# Designing a minibinder against a bacterial Arm DNA-binding domain-containing protein

Target sequence: MAVGGKLTALRVSKLEEPGRYGDGGGLWLQVRGPDHKSWLLRFRWQGRQRQLGLGPVGLGPVGLVSLAEAREAAFAARRLVHRGIDPIAAKNLNAK

Starting minibinder: SSSSSSSDRRELVRRMIEFFRRTARRNGDSPYQIAMEFVRRNVSGGISPEEAIALFLSAFLRVTEEAKRARAAAAKKKKKKKKQ

A model of the two together, with the target as the first chain:
Amino acid sequence: MAVGGKLTALRVSKLEEPGRYGDGGGLWLQVRGPDHKSWLLRFRWQGRQRQLGLGPVGLGPVGLVSLAEAREAAFAARRLVHRGIDPIAAKNLNAK
Amino acid sequence: SSSSSSSDRRELVRRMIEFFRRTARRNGDSPYQIAMEFVRRNVSGGISPEEAIALFLSAFLRVTEEAKRARAAAAKKKKKKKKQ
């Protein structure tokens, strides 16, 4: 399975126009301003459209999320959805 | 279903986060690959692929949420400074 999508790292860094920009596979770049960019995964869960935030855009590693990291996190989350596991529950594991 | 298994998972998440921070800078490996190496090294008897993926996401999303909060705090500070 090839890792890739419609976005490039350069385009992610340059985008300033507010909006949502799709990479494919349910991965979206959310731009609210030049310094306010984040990753979203959109997926279907039990007949409903759901969203999972994957973190703020940056260069990685660990904390600020690069395009490559966002793609991996999205793929990991989609694997859980395919197996009937709610990836939002994984996010909440630390709440208790 | 005992409270000890939930506590054990929280501890694994904390240890994985520490492993991320030490390892990601040096190897060029992705956070996912680093998480799978952590599981291989530190979880005797192994865990299912689904459990390993969930552990990865839990750790990854915790670290990125912390970064989001830091960015938001910095932005508030910048706006306050500009207002003055």
């Amino acid at each position: 399975m090839a890792v890739g999508g419609k976005l490039t790292a350069l385009r992610v860094s340059k985008l300033e126009e507010p909006g949502r920009y799709g990479d494919g596979g349910g991965l979206w770049l959310q731009v609210r301003g030049p310094d306010h960019k984040s990753w979203l995964l959109r997926f279907r869960w039990q007949g409903r459209q759901r969203q999972l935030g994957l973190g703020p855009v940056g260069l990685g590693p660990v904390g600020l999320v690069s395009l490559a990291e966002a793609r991996e996190a999205a793929f990991a989350a989609r694997r859980l959805v395919h197996r009937g596991i709610d990836p939002i529950a994984a996010k909440n594991l630390n709440a208790k | 279903s005992s409270s000890s298994s939930s506590s054990d998972r929280r501890e694994l998440v904390r240890r994985m986060i520490e492993f991320f921070r030490r390892t990601a800078r040096r190897n060029g490996d992705s956070p996912y690959q680093i998480a799978m190496e952590f599981v291989r090294r530190n979880v005797s008897g192994g865990i299912s692929p689904e459990e390993a993926i969930a552990l990865f996401l839990s750790a990854f999303l915790r670290v990125t949420e912390e970064a989001k909060r830091a960015r938001a705090a910095a932005a508030k500070k910048k706006k306050k400074k500009k207002k003055q």

All structures and effects described here come from computational prediction and may not match how these proteins really bind.

## The binder's aromatic and aliphatic contacts

Round 1 applies Tyr32Lys/Phe56Leu to the starting design, and predicted binding is greatly reduced. Originally, Tyr32 in the binder's second helix lies against target Glu72, while Phe56 in its third helix covers target Ala73 and Ala76. The variant has no reliable pose, so the cost of removing each ring cannot be separated.

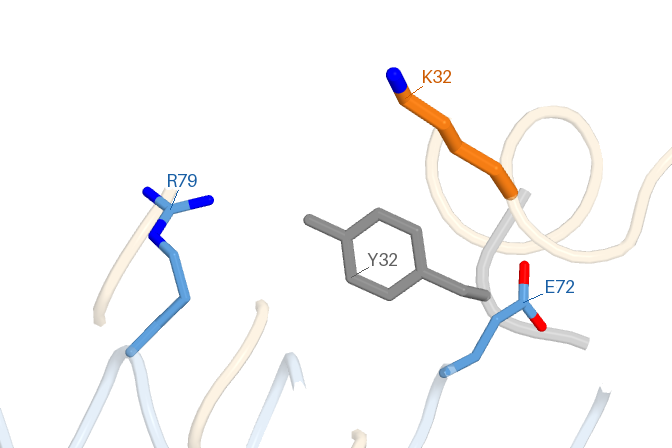
Tyr32Lys is overlaid on the earlier pose near target Glu72 and Arg79, with the old side chain gray, the new one orange and target residues blue. In every panel, a dashed line is a polar contact in that particular model; the text follows the consensus of the predictions, so the two can differ.

Round 2, Phe56Leu/Leu61Phe, is expected to give a much weaker binder. Binder Phe61 keeps the leucine's partners, target Leu52, Leu54 and Lys91, but Leu56 leaves target Ala73 and only grazes Ala76. Alanines offer a shallow surface that a broad ring probably covers better than a leucine can.

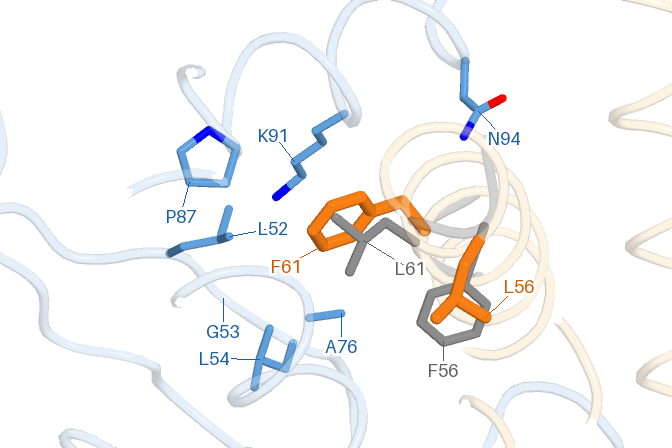
Leu61Phe and Phe56Leu are shown with target Leu52, Leu54, Ala76 and Lys91.

With Phe20Tyr/Leu57Tyr in round 3, predicted binding is sharply reduced. In the current lead, Phe20 of the binder's first helix touches target Val62, and binder Leu57 nestles among target Ala73, Ala76, Ala77 and Leu80. A tyrosine may be too bulky or polar for that hollow, although the variant's placement is too uncertain to tell.

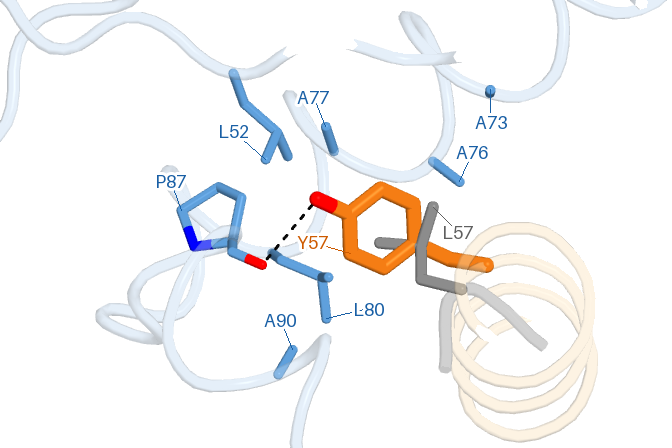
Leu57Tyr is shown among target Ala73, Ala76, Ala77 and Leu80.

Round 4 tries Phe20Ile/Glu50Asp, which is expected to be a weaker binder. Binder Ile20 no longer reaches target Val62. Asp50, in the binder's third helix, preserves the salt bridge to target Arg83 but loses the glutamate's contact with target Ile85. Both replacements are shorter, and either loss of reach could matter.

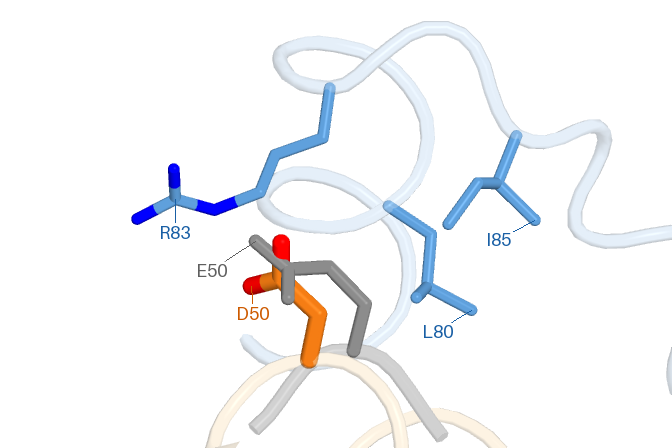
Glu50Asp is shown beside target Leu80, Arg83 and Ile85.

Predicted binding is greatly reduced by Phe60Met/Lys78Ser in round 5. Binder Phe60 spans target Val65, Glu69 and Ala73, whereas the methionine retains only Glu69. Binder position 78 has no lasting contact in either form, which makes the lost ring the likelier cause.

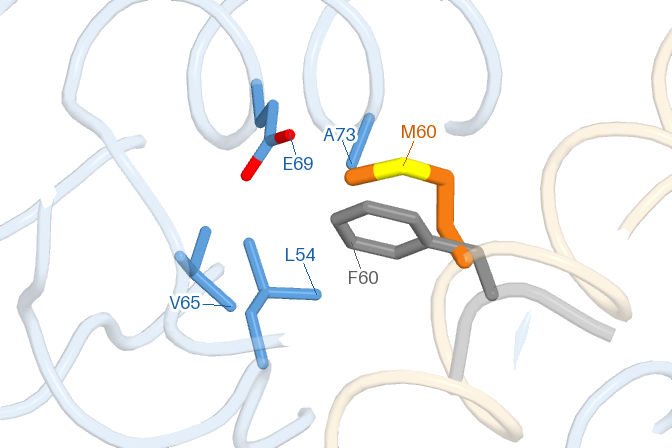
Phe60Met is shown with target Leu54, Val65, Glu69 and Ala73.

Round 6 combines Pro31Ile/Phe60Met, and predicted binding is reduced. Ile31, in the binder's second helix, keeps the proline's contact with target Glu69 and adds a backbone hydrogen bond to target Glu72. This time binder Met60 touches target Val65 and Ala73 but misses Glu69. The flexible methionine seems an inconsistent substitute for a flat ring.

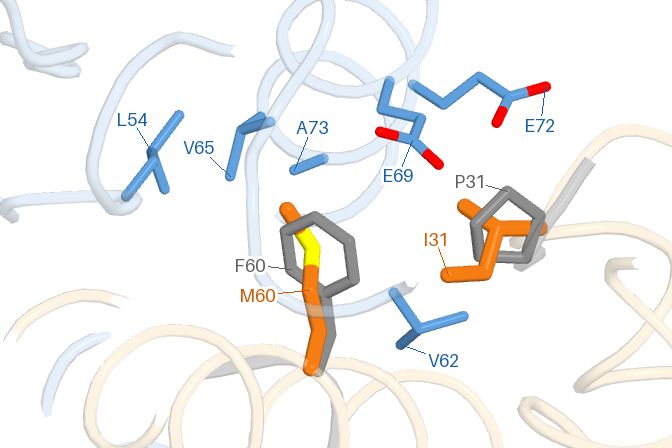
Phe60Met and Pro31Ile are shown with target Val65, Glu69, Glu72 and Ala73.

## Around the target's arginines and helical face

The round 7 variant, Glu50Leu/Ile53Lys, is expected to be a far weaker binder. It removes the acid that pairs with target Arg83 and puts a positive charge where binder Ile53 meets target Ala76, Arg79 and Leu80. Electrostatic mismatch with the arginines is plausible, but no dependable pose is available to confirm it.

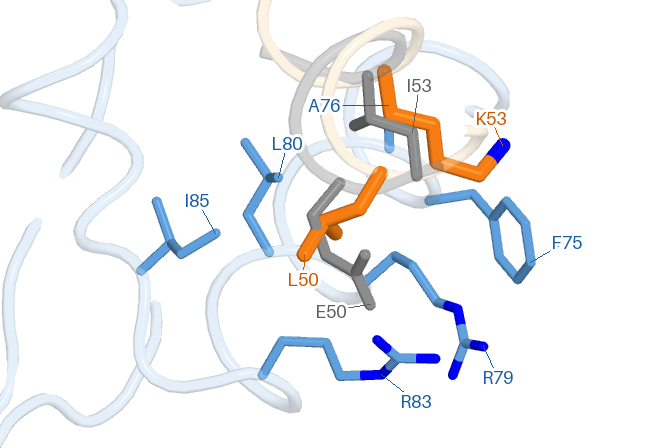
Ile53Lys and Glu50Leu are shown near target Arg79, Leu80, Arg83 and Ile85.

In round 8, Pro31Arg/Leu57Trp leaves predicted binding greatly reduced. Binder Arg31 turns the proline's contact with target Glu69 into a salt bridge. Binder Trp57 reaches beyond the leucine's site to target Leu52, Leu54, Pro87 and Ala90, hydrogen bonding to the Pro87 backbone. Meanwhile, binder Leu61 loses target Leu52 and binder Phe20 loses target Val62, so the large ring may gain its contacts by displacing others.

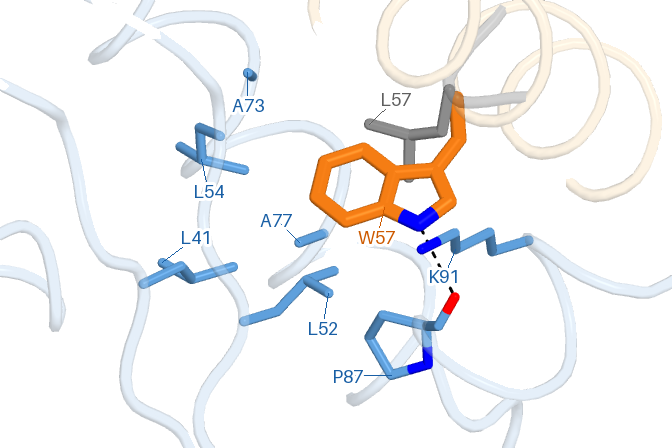
Leu57Trp is shown with target Leu52, Leu54, Ala73, Ala77 and Pro87.

Round 9 introduces Phe20Tyr/Phe56Tyr, and predicted binding is improved. The binder's tyrosines keep the phenylalanines' partners: target Val62 for position 20, and target Ala73 and Ala76 for position 56. Binder Tyr32 also gains a backbone hydrogen bond to target Glu72. Retaining the rings preserves the packing, though the contacts do not clearly explain the gain or assign it to either edit. This variant becomes the current lead, and its tolerance of Tyr20 points to Leu57Tyr as the problem in round 3.

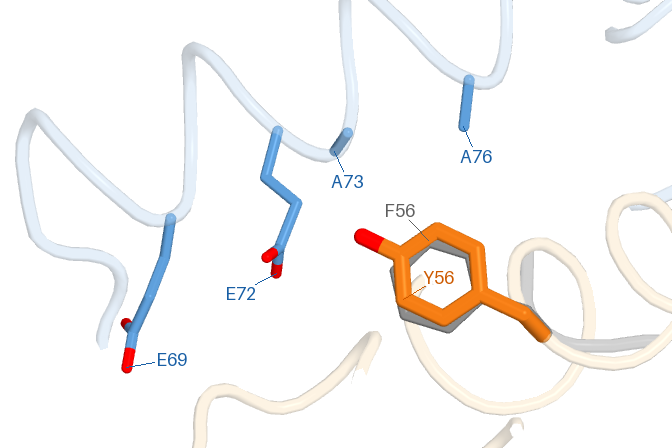
Phe56Tyr is shown with target Glu69, Glu72, Ala73 and Ala76.

## Along the binder's third helix

Arg62Trp/Ala67Tyr, in round 10, is expected to make a much weaker binder. Binder Trp62 touches target Asn94, as the arginine did, while Tyr67 extends the alanine's contact with target Gly63 to the neighboring Val62 and Leu64. Elsewhere, binder Ser30 and Tyr32 lose their hydrogen bonds to target Glu72. The added bulk may shift how the binder sits.

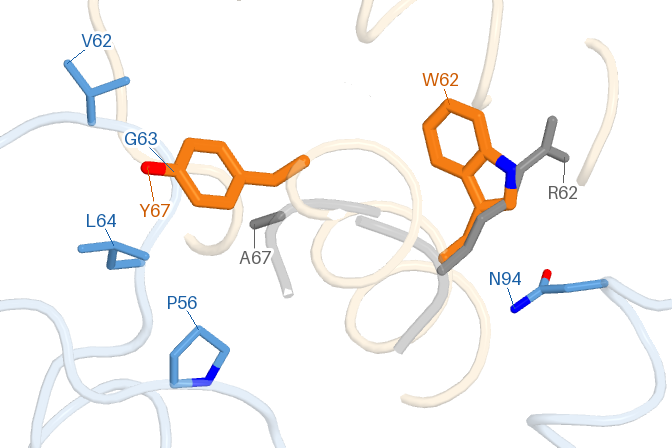
Ala67Tyr and Arg62Trp are shown with target Val62, Gly63, Leu64 and Asn94.

Round 11 brings Ile53His/Phe60Gln and a large reduction in predicted binding. Polar side chains replace binder Ile53, beside target Ala76, Arg79 and Leu80, and binder Phe60, over target Val65 and Ala73. No pose can be trusted, but glutamine would be poorly suited to the ring's nonpolar site.

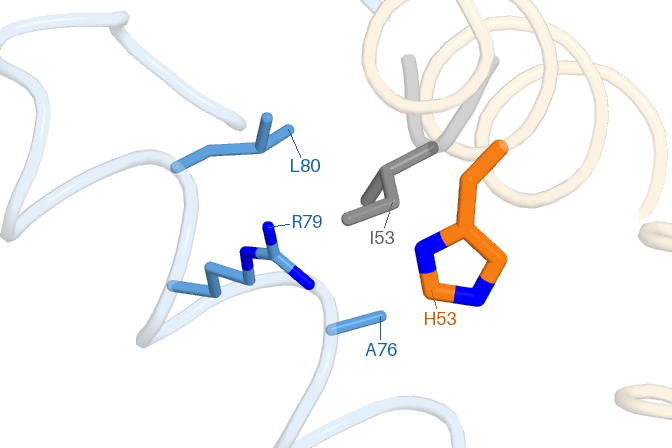
Ile53His is overlaid on the earlier pose beside target Ala76, Arg79 and Leu80.

For Tyr56Thr/Leu57Phe in round 12, predicted binding is again strongly reduced. Binder Thr56 gives up the ring's hold on target Ala73 and Ala76. Binder Leu57, which in the current lead touches target Ala77, Pro87 and Ala90, becomes a phenylalanine that reaches toward target Leu52 and Leu54 but leaves Ala90. As with tryptophan, wider contact here does not deliver a better design.

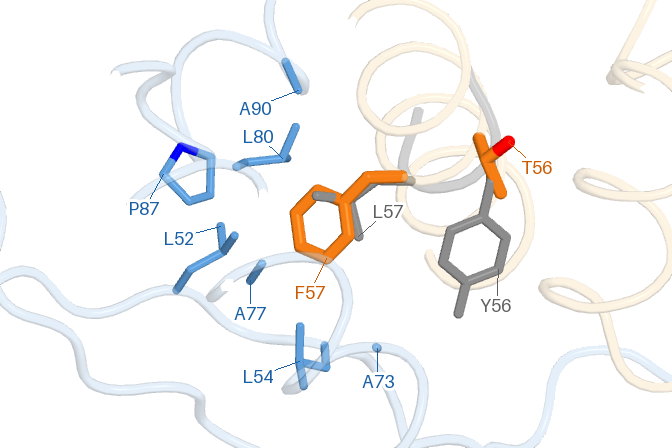
Leu57Phe and Tyr56Thr are shown with target Leu52, Leu54, Ala73, Ala77 and Pro87.

The Phe19Ser/Ala67Arg variant of round 13 is expected to be a far weaker binder. Binder Arg67 merely brushes target Gly63 and Leu64, where alanine rested against Gly63. Position 19, in the binder's first helix, makes no stable target contact, yet neighboring Tyr20 loses target Val62. Removing Phe19 may loosen the binder's own fold, or the arginine may fit badly against the target loop.

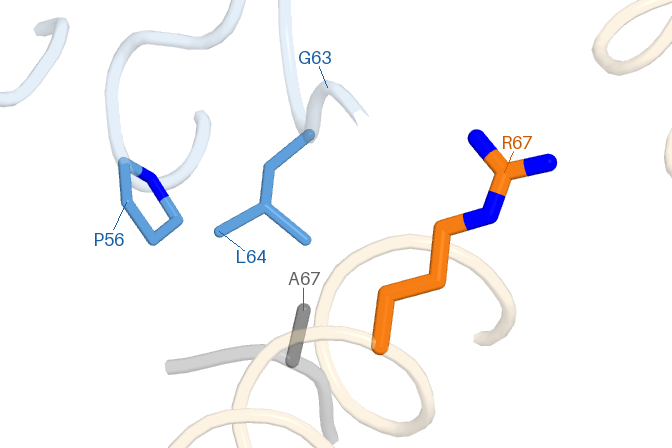
Ala67Arg is shown near target Pro56, Gly63 and Leu64.

Round 14 tests Leu57Pro/Leu61Val, and predicted binding is greatly reduced, with no credible pose. Proline probably disrupts the binder's third helix where it meets target Ala77, Pro87 and Ala90. Valine also shortens the side chain that reaches target Leu52, Leu54 and Lys91.

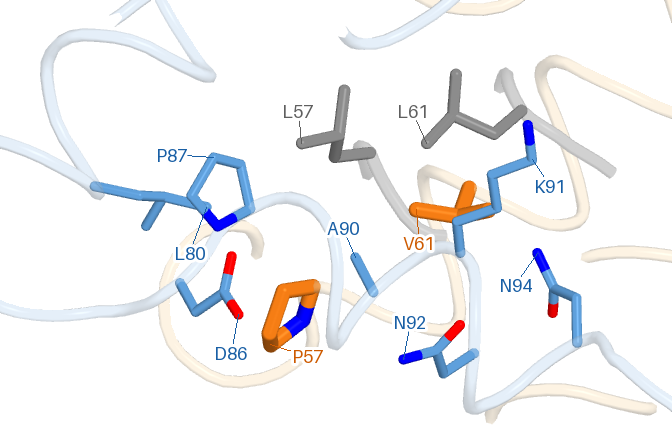
Leu57Pro and Leu61Val are overlaid on the earlier pose near target Leu80, Pro87, Ala90 and Lys91.

With Ile53Asp/Ala54Phe, round 15 yields what is expected to be a stronger binder. Binder Asp53 gives up target Ala76, keeps Leu80 and forms a salt bridge with Arg79. Binder Ala54 had scarcely reached target Leu80 and Ala90, whereas Phe54 settles against both, along with Ile85 and Ala89. New hydrogen bonds join binder Tyr56 to the target Ala73 backbone and binder Ser58 to target Asn94. Charge pairing and fuller hydrophobic coverage could each contribute, and both edits pass into the current lead.

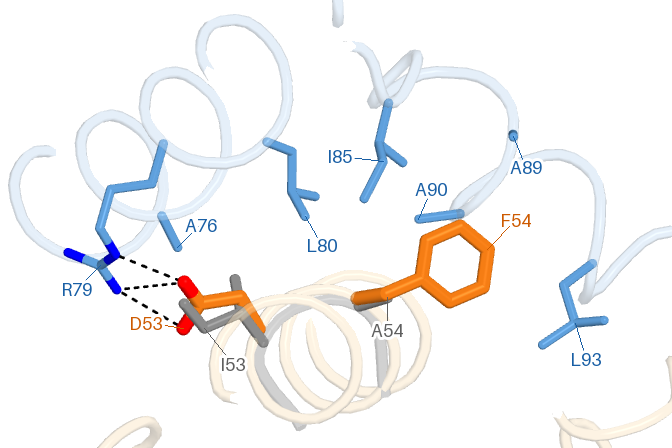
Ala54Phe and Ile53Asp are shown with target Arg79, Leu80, Ile85, Ala89 and Ala90.

## The second helix and the central hydrophobic patch

Round 16 makes Asp8Gln/Tyr32Gln, and predicted binding is sharply reduced. Binder Tyr32 lies against target Glu72, bonds to it through the backbone and hydrogen bonds to target Arg79. Glutamine manages only a faint contact with Arg79, and binder Ser30 and Pro31 lose their contacts too. Since position 8 in the binder's first helix has no steady target partner, the tyrosine appears to anchor this region.

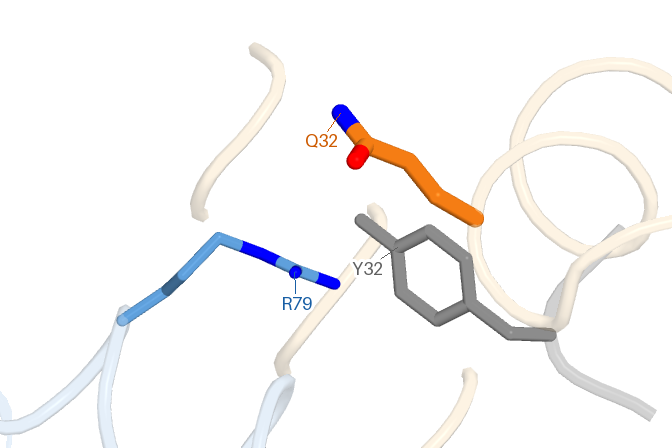
Tyr32Gln is shown near target Arg79, with the old binder overlaid on the new pose.

Predicted binding is essentially unchanged by Phe60Tyr/Lys68Glu in round 17, and the current lead stays. Binder Tyr60 retains the phenylalanine's contacts with target Leu54, Val65 and Ala73 and hydrogen bonds to the Leu54 backbone. However, binder Thr64 loses its own bond to that backbone, so the exchange may cancel out. Binder position 68 touches target Pro56 with either charge.

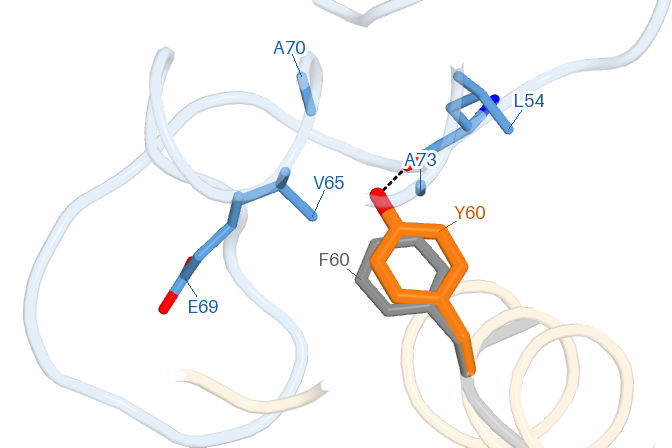
Phe60Tyr is shown with target Leu54, Val65, Glu69 and Ala73.

Round 18, Pro31Met/Leu61Phe, also leaves predicted binding about the same and is not carried forward. Binder Met31 trades contact with target Glu69 for a glancing touch on Glu72. Binder Phe61 keeps target Leu52, Leu54 and Lys91 and adds Ala90, while binder Thr64 loses its bond to the target backbone. The apparent tolerance of Phe61, albeit in a different lead, suggests that Phe56Leu drove the decline in round 2.

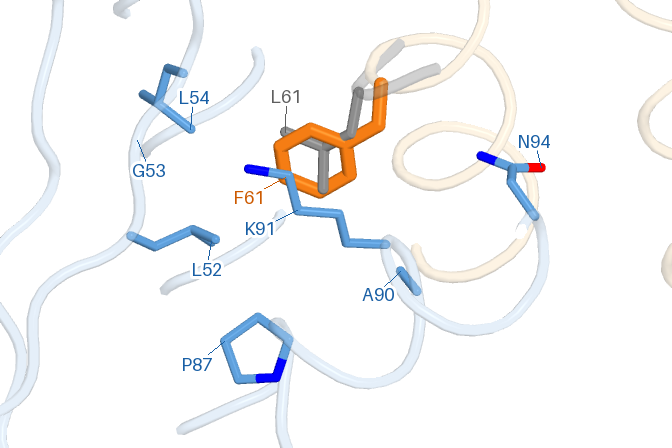
Leu61Phe is shown with target Leu52, Leu54, Ala90 and Lys91.

In round 19, Tyr32Gln/Phe60Tyr is expected to give a much weaker binder. Binder Tyr60 makes the same contacts as in round 17, but Gln32 holds neither target Glu72 nor Arg79. Together with round 16, this implicates the loss of Tyr32.

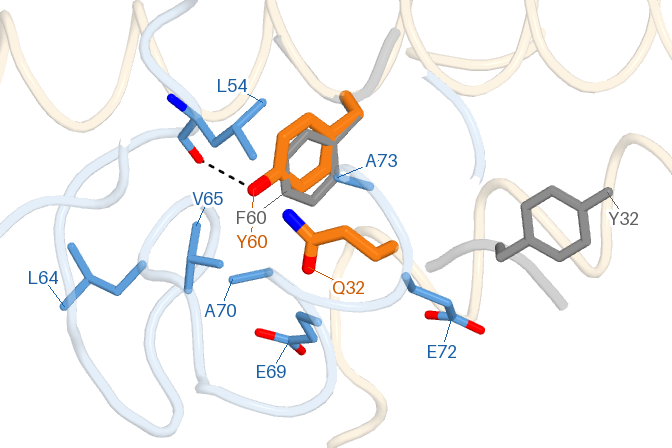
Phe60Tyr and Tyr32Gln are shown with target Leu54, Val65, Glu72 and Ala73.

## The assembled interface

The best design is the round 15 lead, carrying Phe20Tyr/Ile53Asp/Ala54Phe/Phe56Tyr. Its interface is modelled with confidence, and it is expected to be a much stronger binder than the starting design.

Final sequence: SSSSSSSDRRELVRRMIEFYRRTARRNGDSPYQIAMEFVRRNVSGGISPEEADFLYLSAFLRVTEEAKRARAAAAKKKKKKKKQ

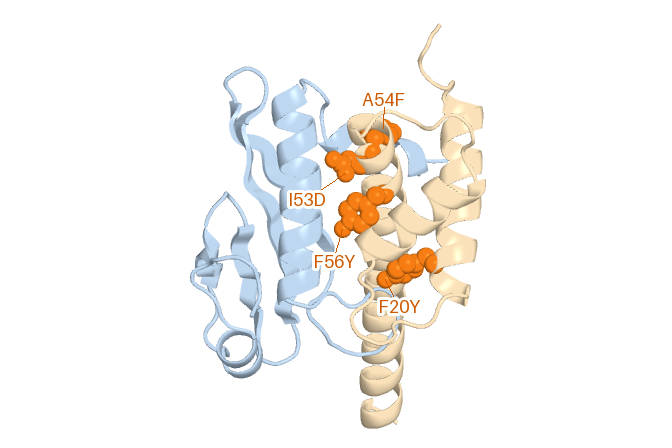
The whole final complex is shown with the target pale blue, the binder pale orange and side chains that differ from the start as orange spheres.

The predictions favor a binder whose third helix presents a hydrophobic face with acids at one end. Binder Phe54 covers target Leu80, Ile85, Ala89 and Ala90, while binder Glu50 and Asp53 pair with target Arg83 and Arg79. Aromatic rings suit binder position 56, over target Ala73 and Ala76, and position 60, over target Leu54, Val65 and Ala73. Binder position 57 does best as leucine, and 61 accepts leucine or phenylalanine. From the other helices, binder Tyr32 engages target Glu72 and Arg79, and a ring at binder position 20 reaches target Val62.

The predictions discourage removing the rings at binder positions 32, 56 and 60, placing an aromatic residue or proline at 57, enlarging Ala67, and facing the target's arginines with positive charge. Because the edits came in pairs, these preferences remain inferences, best supported where different pairings agree.